The target was a RelE/ParE family toxin of a type II toxin-antitoxin system from Eubacteriales: MNVKYRPSAIFDIESTAGYMEHELGNENAARKFRTRILQGISLLKKQPMMGMLLKERFDEIETEIRFFIIDKQIVFYEVNAAIEQIEVIRVLDSRTDYLALLFSQD

The starting design was a 92-residue minibinder: MSEVIRERLAQFSQYNGLDFESLLRIFEDADDADDALDRIADYAARNRVSRSALRALVLLVLAKGGDESMSEEEIEEIISEVYREVEAARSR

Backbone model:
């Protein structure tokens, strides 16, 4: 399966890593964060259904978006089996209003 | 420009010590993504934007331009092209 990214998802990763690097002064944490997130996303190529369906976690949500958590960051993705594609949608801190951010219109 | 993109730009500018009003004007005034990227390269050539900050600005332009899914390679090619443009502008 092929992995594609919404630019927003990569921006999420870079914003969090940038915060660790510049506001916290911790380049090592930023590097580990990038590595762990990307390794987790890489596992989707072999196990596309490893994340939980969002609608199974939250009752009122009509979606096929899946998620998994690494280091308090939630990776939101969707599987399109018809074209053998995984779409990484967002990578959001679990302590934010992530459902509002995920479903906001731009 | 949506309020969500504006808020992301404001937070980004604060974290990176960049001029929010200047960057906002680029995002509001640009005709399309290519124009926005050219203006960002010019800004980065004049304002000592870090490599990680420039990368994030490019990603925000792409997100505003429809947030269409891309391969990692496609995204990195765009970012690399902007880096080369910044370096060229700094050499002039």
């Amino acid at each position: 399966m092929n992995v594609k990214y919404r630019p927003s998802a990569i921006f999420d990763i870079e914003s969090t890593a940038g915060y660790m690097e510049h506001e916290l002064g911790n380049e090592n944490a930023a590097r580990k964060f990038r590595t762990r997130i990307l390794q987790g996303i890489s596992l989707l190529k072999k196990q596309p259904m490893m994340g939980m369906l969002l609608k199974e976690r939250f009752d009122e949500i009509e979606t096929e978006i899946r998620f998994f958590i690494i280091d308090k960051q939630i990776v939101f993705y969707e599987v399109n089996a018809a074209i053998e594609q995984i779409e990484v949608i967002r990578v959001l801190d679990s302590r934010t209003d992530y459902l509002a951010l995920l479903f906001s219109q731009d | 420009m949506s309020e969500v993109i504006r808020e992301r730009l404001a937070q980004f500018s604060q974290y990176n010590g960049l001029d929010f009003e200047s960057l906002l004007r680029i995002f509001e005034d640009a005709d399309d993504a290519d124009d926005a990227l050219d203006r960002i390269a010019d800004y980065a050539a004049r304002n000592r934007v870090s490599r990680s900050a420039l990368r994030a600005l490019v990603l925000l332009v792409l997100a505003k331009g429809g947030d269409e899914s891309m391969s990692e390679e496609e995204i990195e090619e765009i970012i690399s092209e902007v880096y080369r443009e910044v370096e060229a502008a700094r050499s002039r």

The site centred on a target helix bearing P7, S8, I10 and F11. Binder helices 1 and 4 surrounded F11, while a binder loop lay along the target strand carrying Y5. All structures and effects on binding were computed, not measured. Each design was made from, and compared with, the best design so far, and only improvements were carried forward.

The V4→A variant seemed, as modelled, no different as a binder. Valine and alanine at this position in helix 1 both merely grazed target S104 and D106, so there was apparently little to lose.

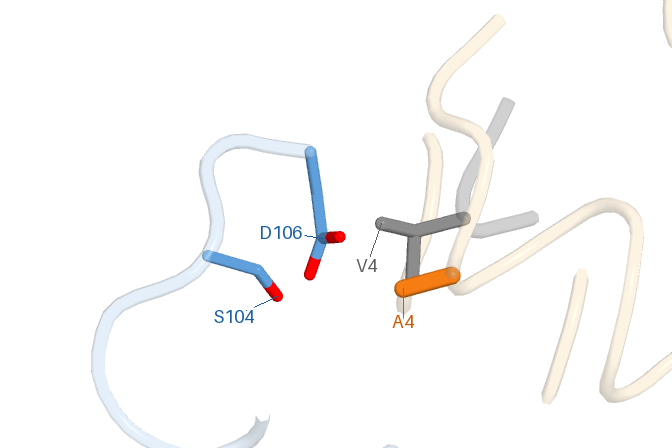
V4→A is shown with the old side chain in gray, the new one in orange, and target S104 and D106 in blue. Dashes in these pictures mark polar contacts in a single prediction; a bond that most other predictions lack is treated as absent in the text.

L60→E was predicted to hinder binding severely. The leucine, in helix 4, had rested against target F11, whereas the glutamate variant could not be placed reliably on the target. Burying a charge beside an aromatic ring was the likely cost.

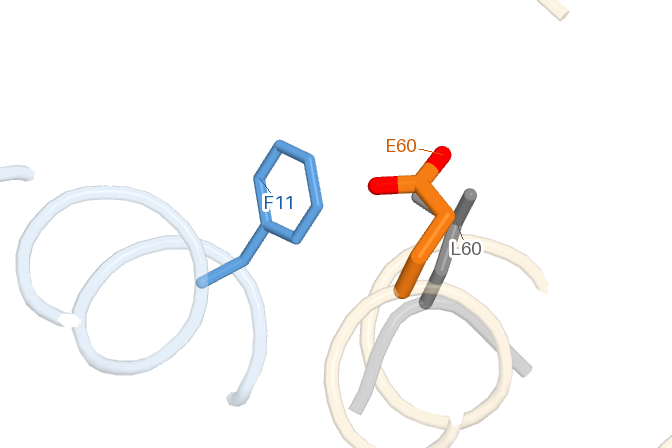
L60→E is shown beside target F11.

With V4→A and E72→L together, predicted binding improved, and both edits were kept. A4 only brushed target D106, while L72, in helix 5, lay against target Y5 as the glutamate had. Since V4→A alone had been neutral, the gain probably came from leucine, a nonpolar partner better suited to a tyrosine ring.

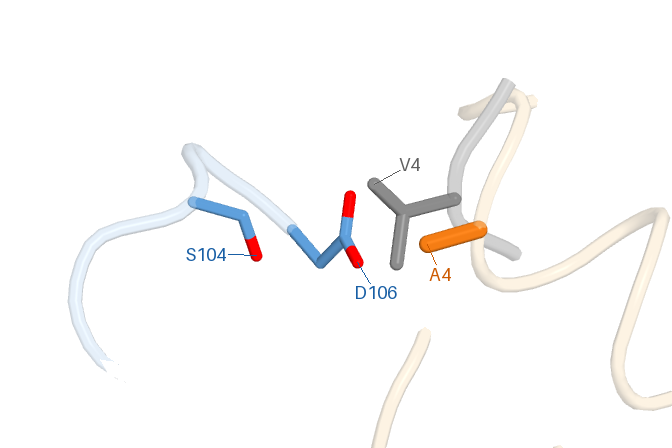
V4→A, one of the paired edits, is shown near target S104 and D106.

The S69→T variant was expected to bind less strongly. Threonine preserved this loop residue's hydrogen bond to target E87 and added contacts with target K4 and Y5, so the contacts did not explain the decline. Its branched side chain may have strained the loop.

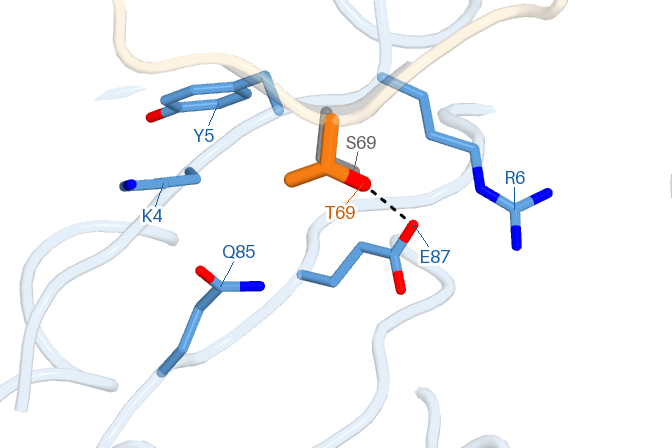
S69→T is shown among target K4, Y5, R6, Q85 and E87.

Set against the best design so far, the E68→P variant was indistinguishable in computed binding. The loop glutamate had scarcely reached target Y5 and P7. Proline settled against P7, and binder L72 met target I10, but these additions brought no evident benefit.

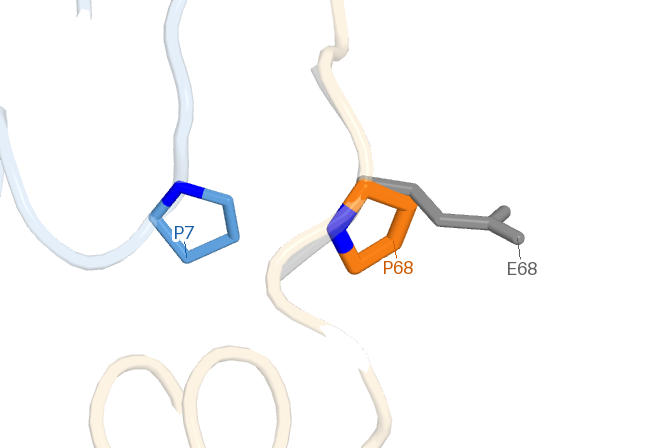
E68→P is shown next to target P7.

The Y15→R variant was modelled as a stronger binder and became the best design so far. Tyrosine, in helix 1, had leaned on target Y19 and E23, and arginine retained only Y19. Nearby, binder F12 gained target S15, while binder N16 met target G18 and formed a backbone hydrogen bond with target H22. Removing the rigid ring may have let the helix seat more closely.

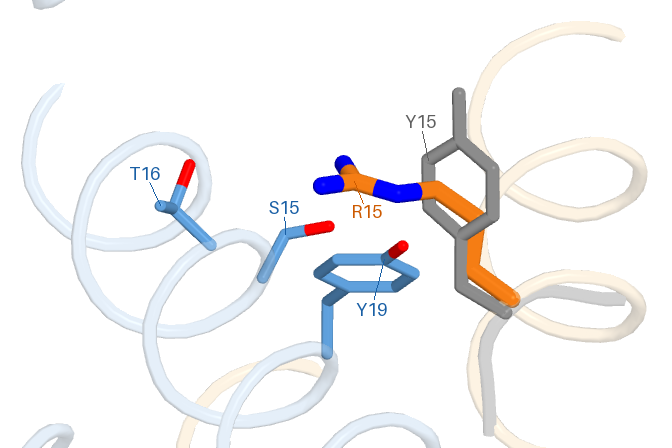
Y15→R is shown with target S15, T16 and Y19, the old binder laid onto the new pose.

L60→I greatly hindered predicted binding. Isoleucine still touched target F11, but binder F12 lost target F11 and S15, and binder R8 lost its hydrogen bond to target S8. New contacts from binder I5 to target D106 and binder L72 to target I10 did not compensate. Taken with the glutamate result, this suggested that the position needed leucine's shape as well as its nonpolar character.

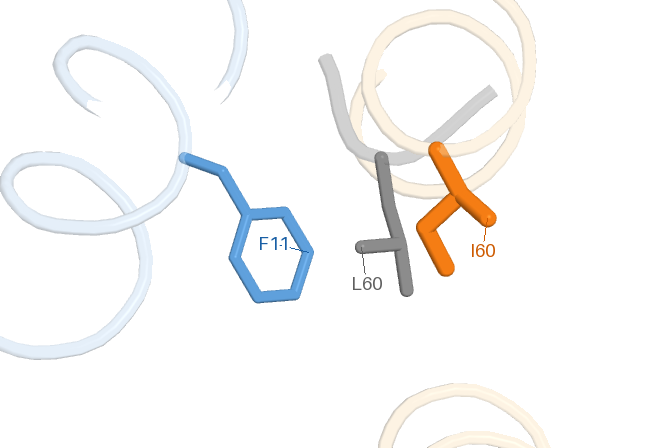
L60→I is shown beside target F11.

With R8→K, modelled binding weakened. Lysine, in helix 1, stayed against target F11 and near the like charge of target R90, but lacked arginine's hydrogen bond to target S8. The contacts recently gained by binder F12 and N16 also disappeared. Positive charge alone seemed a poor substitute for the reach and hydrogen bonding of the guanidinium group.

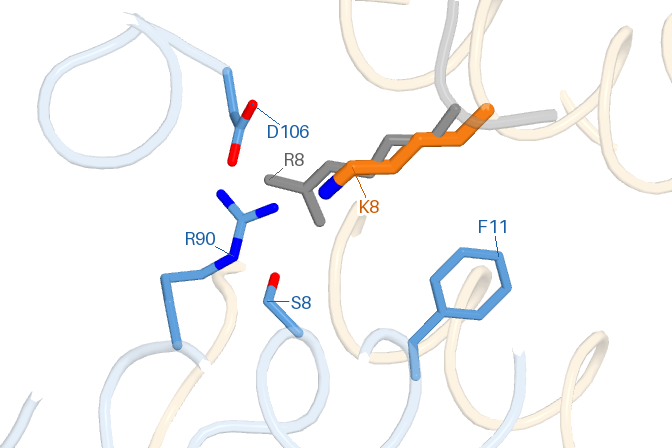
R8→K is shown with target S8, F11, R90 and D106.

The N16→H variant was predicted to bind less strongly. Histidine, in helix 1, lay against target H22, giving up asparagine's backbone hydrogen bond to it and the contact with target G18. Binder F12 also parted from target S15, and binder S50 from target E21. The ring was perhaps too large for the close approach that a target glycine allows.

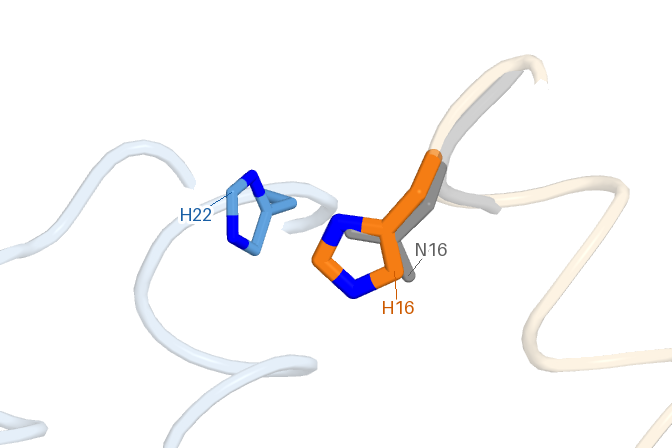
N16→H is shown with target H22, the old binder superposed on the new pose.

Compared with the best design so far, the M70→V variant had inferior computed binding. Both residues joined the loop to target Y5 through a hydrogen bond between backbones, so the contacts left the loss unexplained. Branching close to the main chain may have disfavoured the loop's conformation.

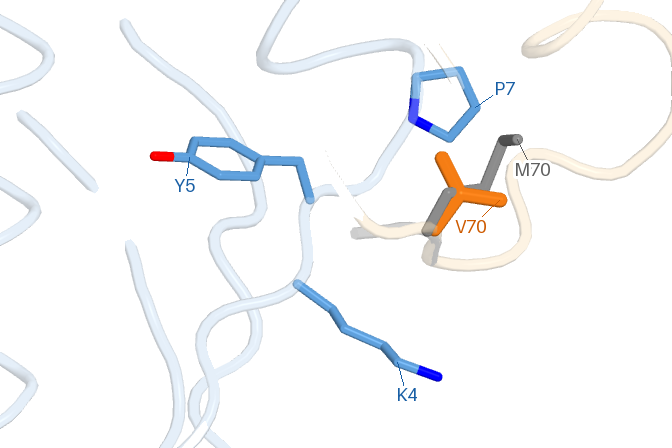
M70→V is shown alongside target K4, Y5 and P7.

The L59→A variant appeared in the model to be a stronger binder, and the edit was carried forward. Leucine, in helix 4, had covered target P7, I10 and F11. Alanine kept I10 and F11, while binder A63 took up P7 and binder R8 gained a salt bridge to target D106. Although binder S50 and S52 lost some interactions with target E21, the smaller side chain plausibly allowed a snugger fit.

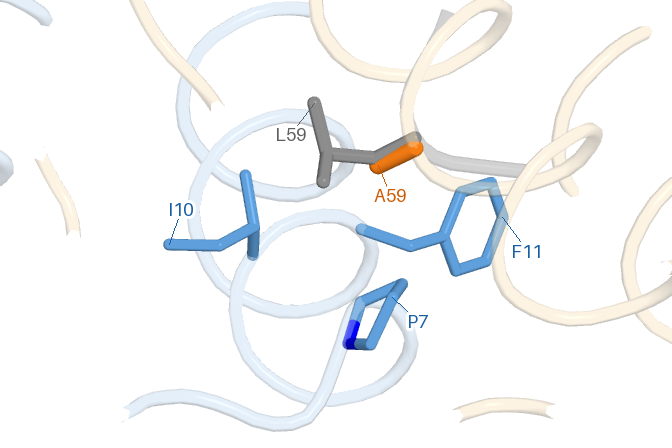
L59→A is shown facing target P7, I10 and F11.

S2→T was predicted to be neutral for binding. Serine and threonine, in the binder's opening loop, both touched target D106, and the extra methyl group found no new partner.

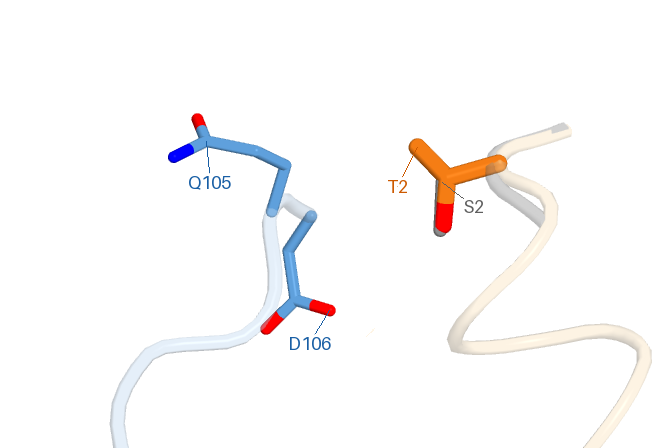
S2→T is shown near target Q105 and D106.

With R15→G, computed binding held steady. Arginine's contact with target Y19 gave way to faint approaches to target Y19, H22 and E23, while binder A56 gained target S15. That the side chain was dispensable suggested that the earlier gain owed more to removing tyrosine than to adding arginine.

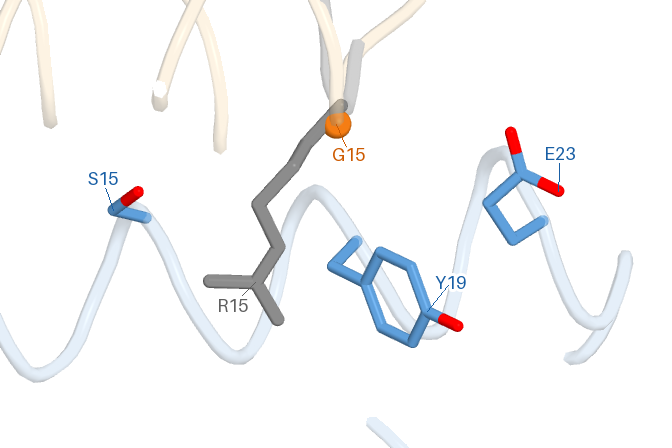
R15→G is shown with target S15, Y19 and E23.

The E68→R variant was expected to bind about as strongly. Like glutamate, arginine only skimmed target Y5 and P7, and it probably lay too far out for the charge reversal to matter.

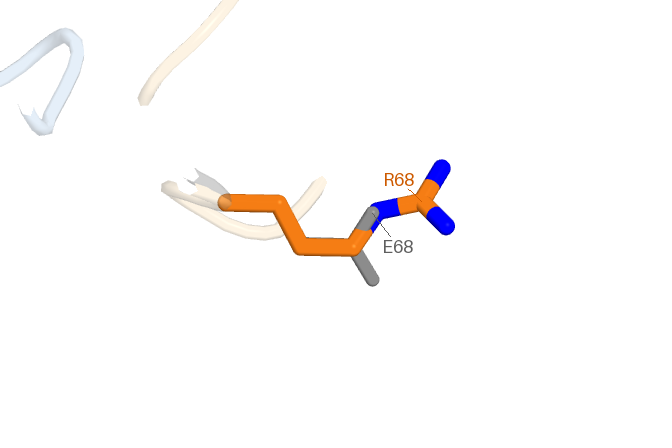
E68→R is shown with no target residue close enough to draw.

Against the best design so far, the M70→P variant was far inferior in predicted binding. The backbone hydrogen bond to target Y5 survived, and proline added a contact with target P7. However, binder D67 lost its contact with target R6 and its hydrogen bonds to target S8. Proline's constrained backbone probably reshaped the loop, consistent with the milder penalty for valine.

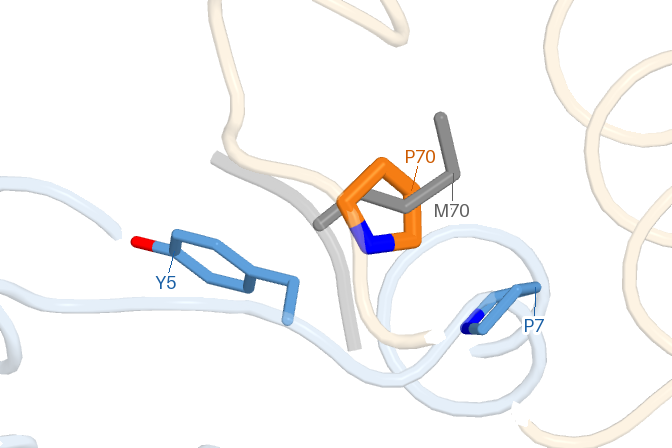
M70→P is shown beside target Y5 and P7.

The E68→F variant, as modelled, seemed no different as a binder. The ring remained as marginal to target Y5 and P7 as glutamate had been. Binder R8 lost its salt bridge to target D106 without evident cost, suggesting that this pairing contributed little.

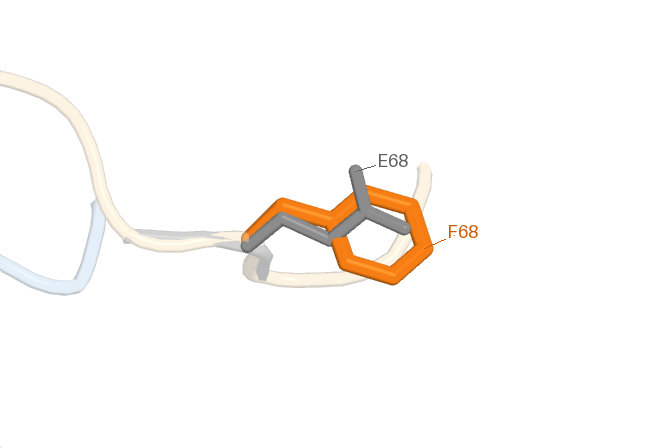
E68→F is shown without target residues, none being near enough.

I75→V left predicted binding essentially unchanged. The shorter side chain, in helix 5, still reached target I10, which apparently sufficed. Binder S50 regained packing against target E21, while target D106 lost both its salt bridge with binder R8 and its proximity to the like charge of binder D67.

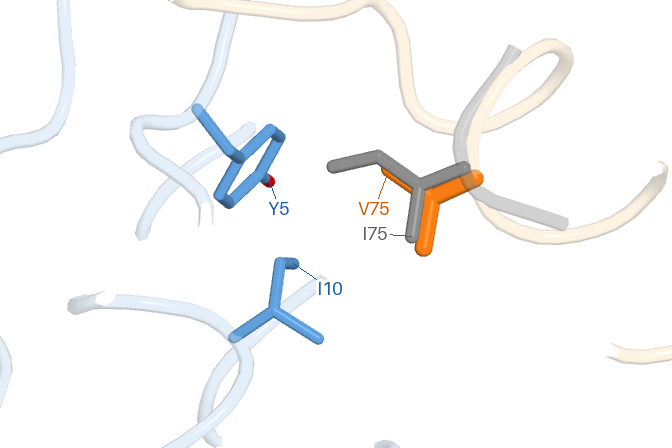
I75→V is shown with target Y5 and I10.

With R8→W, modelled binding weakened. Tryptophan lay against target F11 and S15 and avoided the repulsion from target R90, but forfeited the hydrogen bond to target S8 and the salt bridge to target D106. Binder F12 lost target F11 and S15, binder R15 moved from target Y19 to H22, and binder L72 reached target L38. As with lysine, the missing S8 bond was a plausible cause, perhaps compounded by crowding of F12.

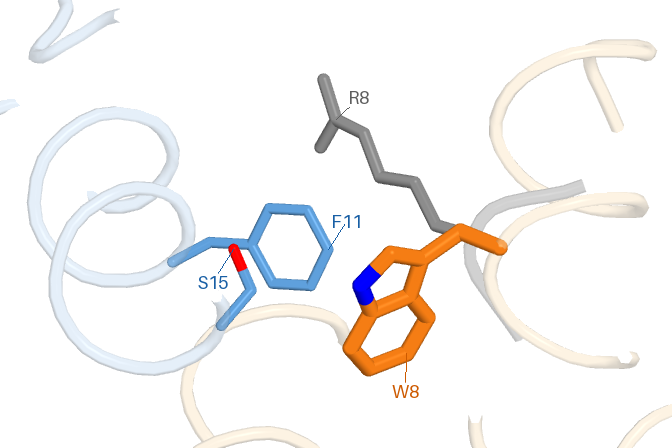
R8→W is shown with target F11 and S15, the old binder overlaid on the new pose.

The best design overall combined V4→A, Y15→R, L59→A and E72→L, and was predicted to bind far better than the start: MSEAIRERLAQFSQRNGLDFESLLRIFEDADDADDALDRIADYAARNRVSRSALRALVALVLAKGGDESMSLEEIEEIISEVYREVEAARSR

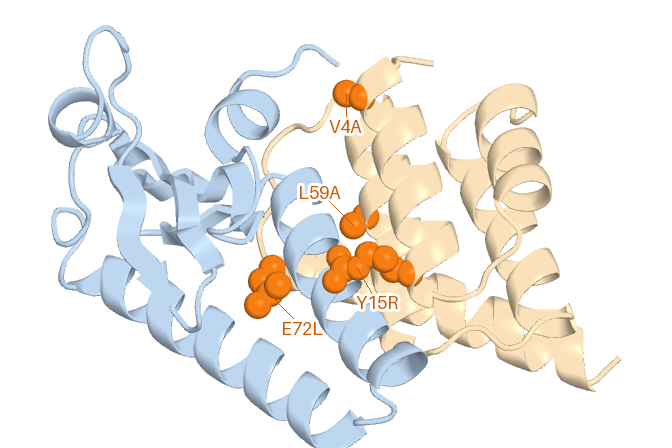
The whole final complex is shown with the target in pale blue, the binder in pale orange and the side chains that differ from the start as orange spheres.

The predictions favoured a closely fitted nonpolar surface around target P7, I10 and F11. On the binder, this meant leucine at 60 and a small residue at 59, alongside F12, A56, L62 and A63. Polar residues flanked that core: arginine at 8 and aspartate at 67 bonded to target S8, R55 paired with target E14, and asparagine at 16 fitted against target G18. Along the target strands, the preferred binder residues were serine at 69, methionine at 70 and leucine at 72. Binder positions 2, 4, 68 and 75 tolerated the edits tried, and position 15 did as well with glycine as with arginine.

The predictions disfavoured a negative charge or β-branching at binder position 60, tyrosine at 15, histidine at 16, lysine or tryptophan at 8, and conformationally restrictive residues at 69 and 70. They tended to reward a well-seated interface as a whole more than extra contacts at any one residue.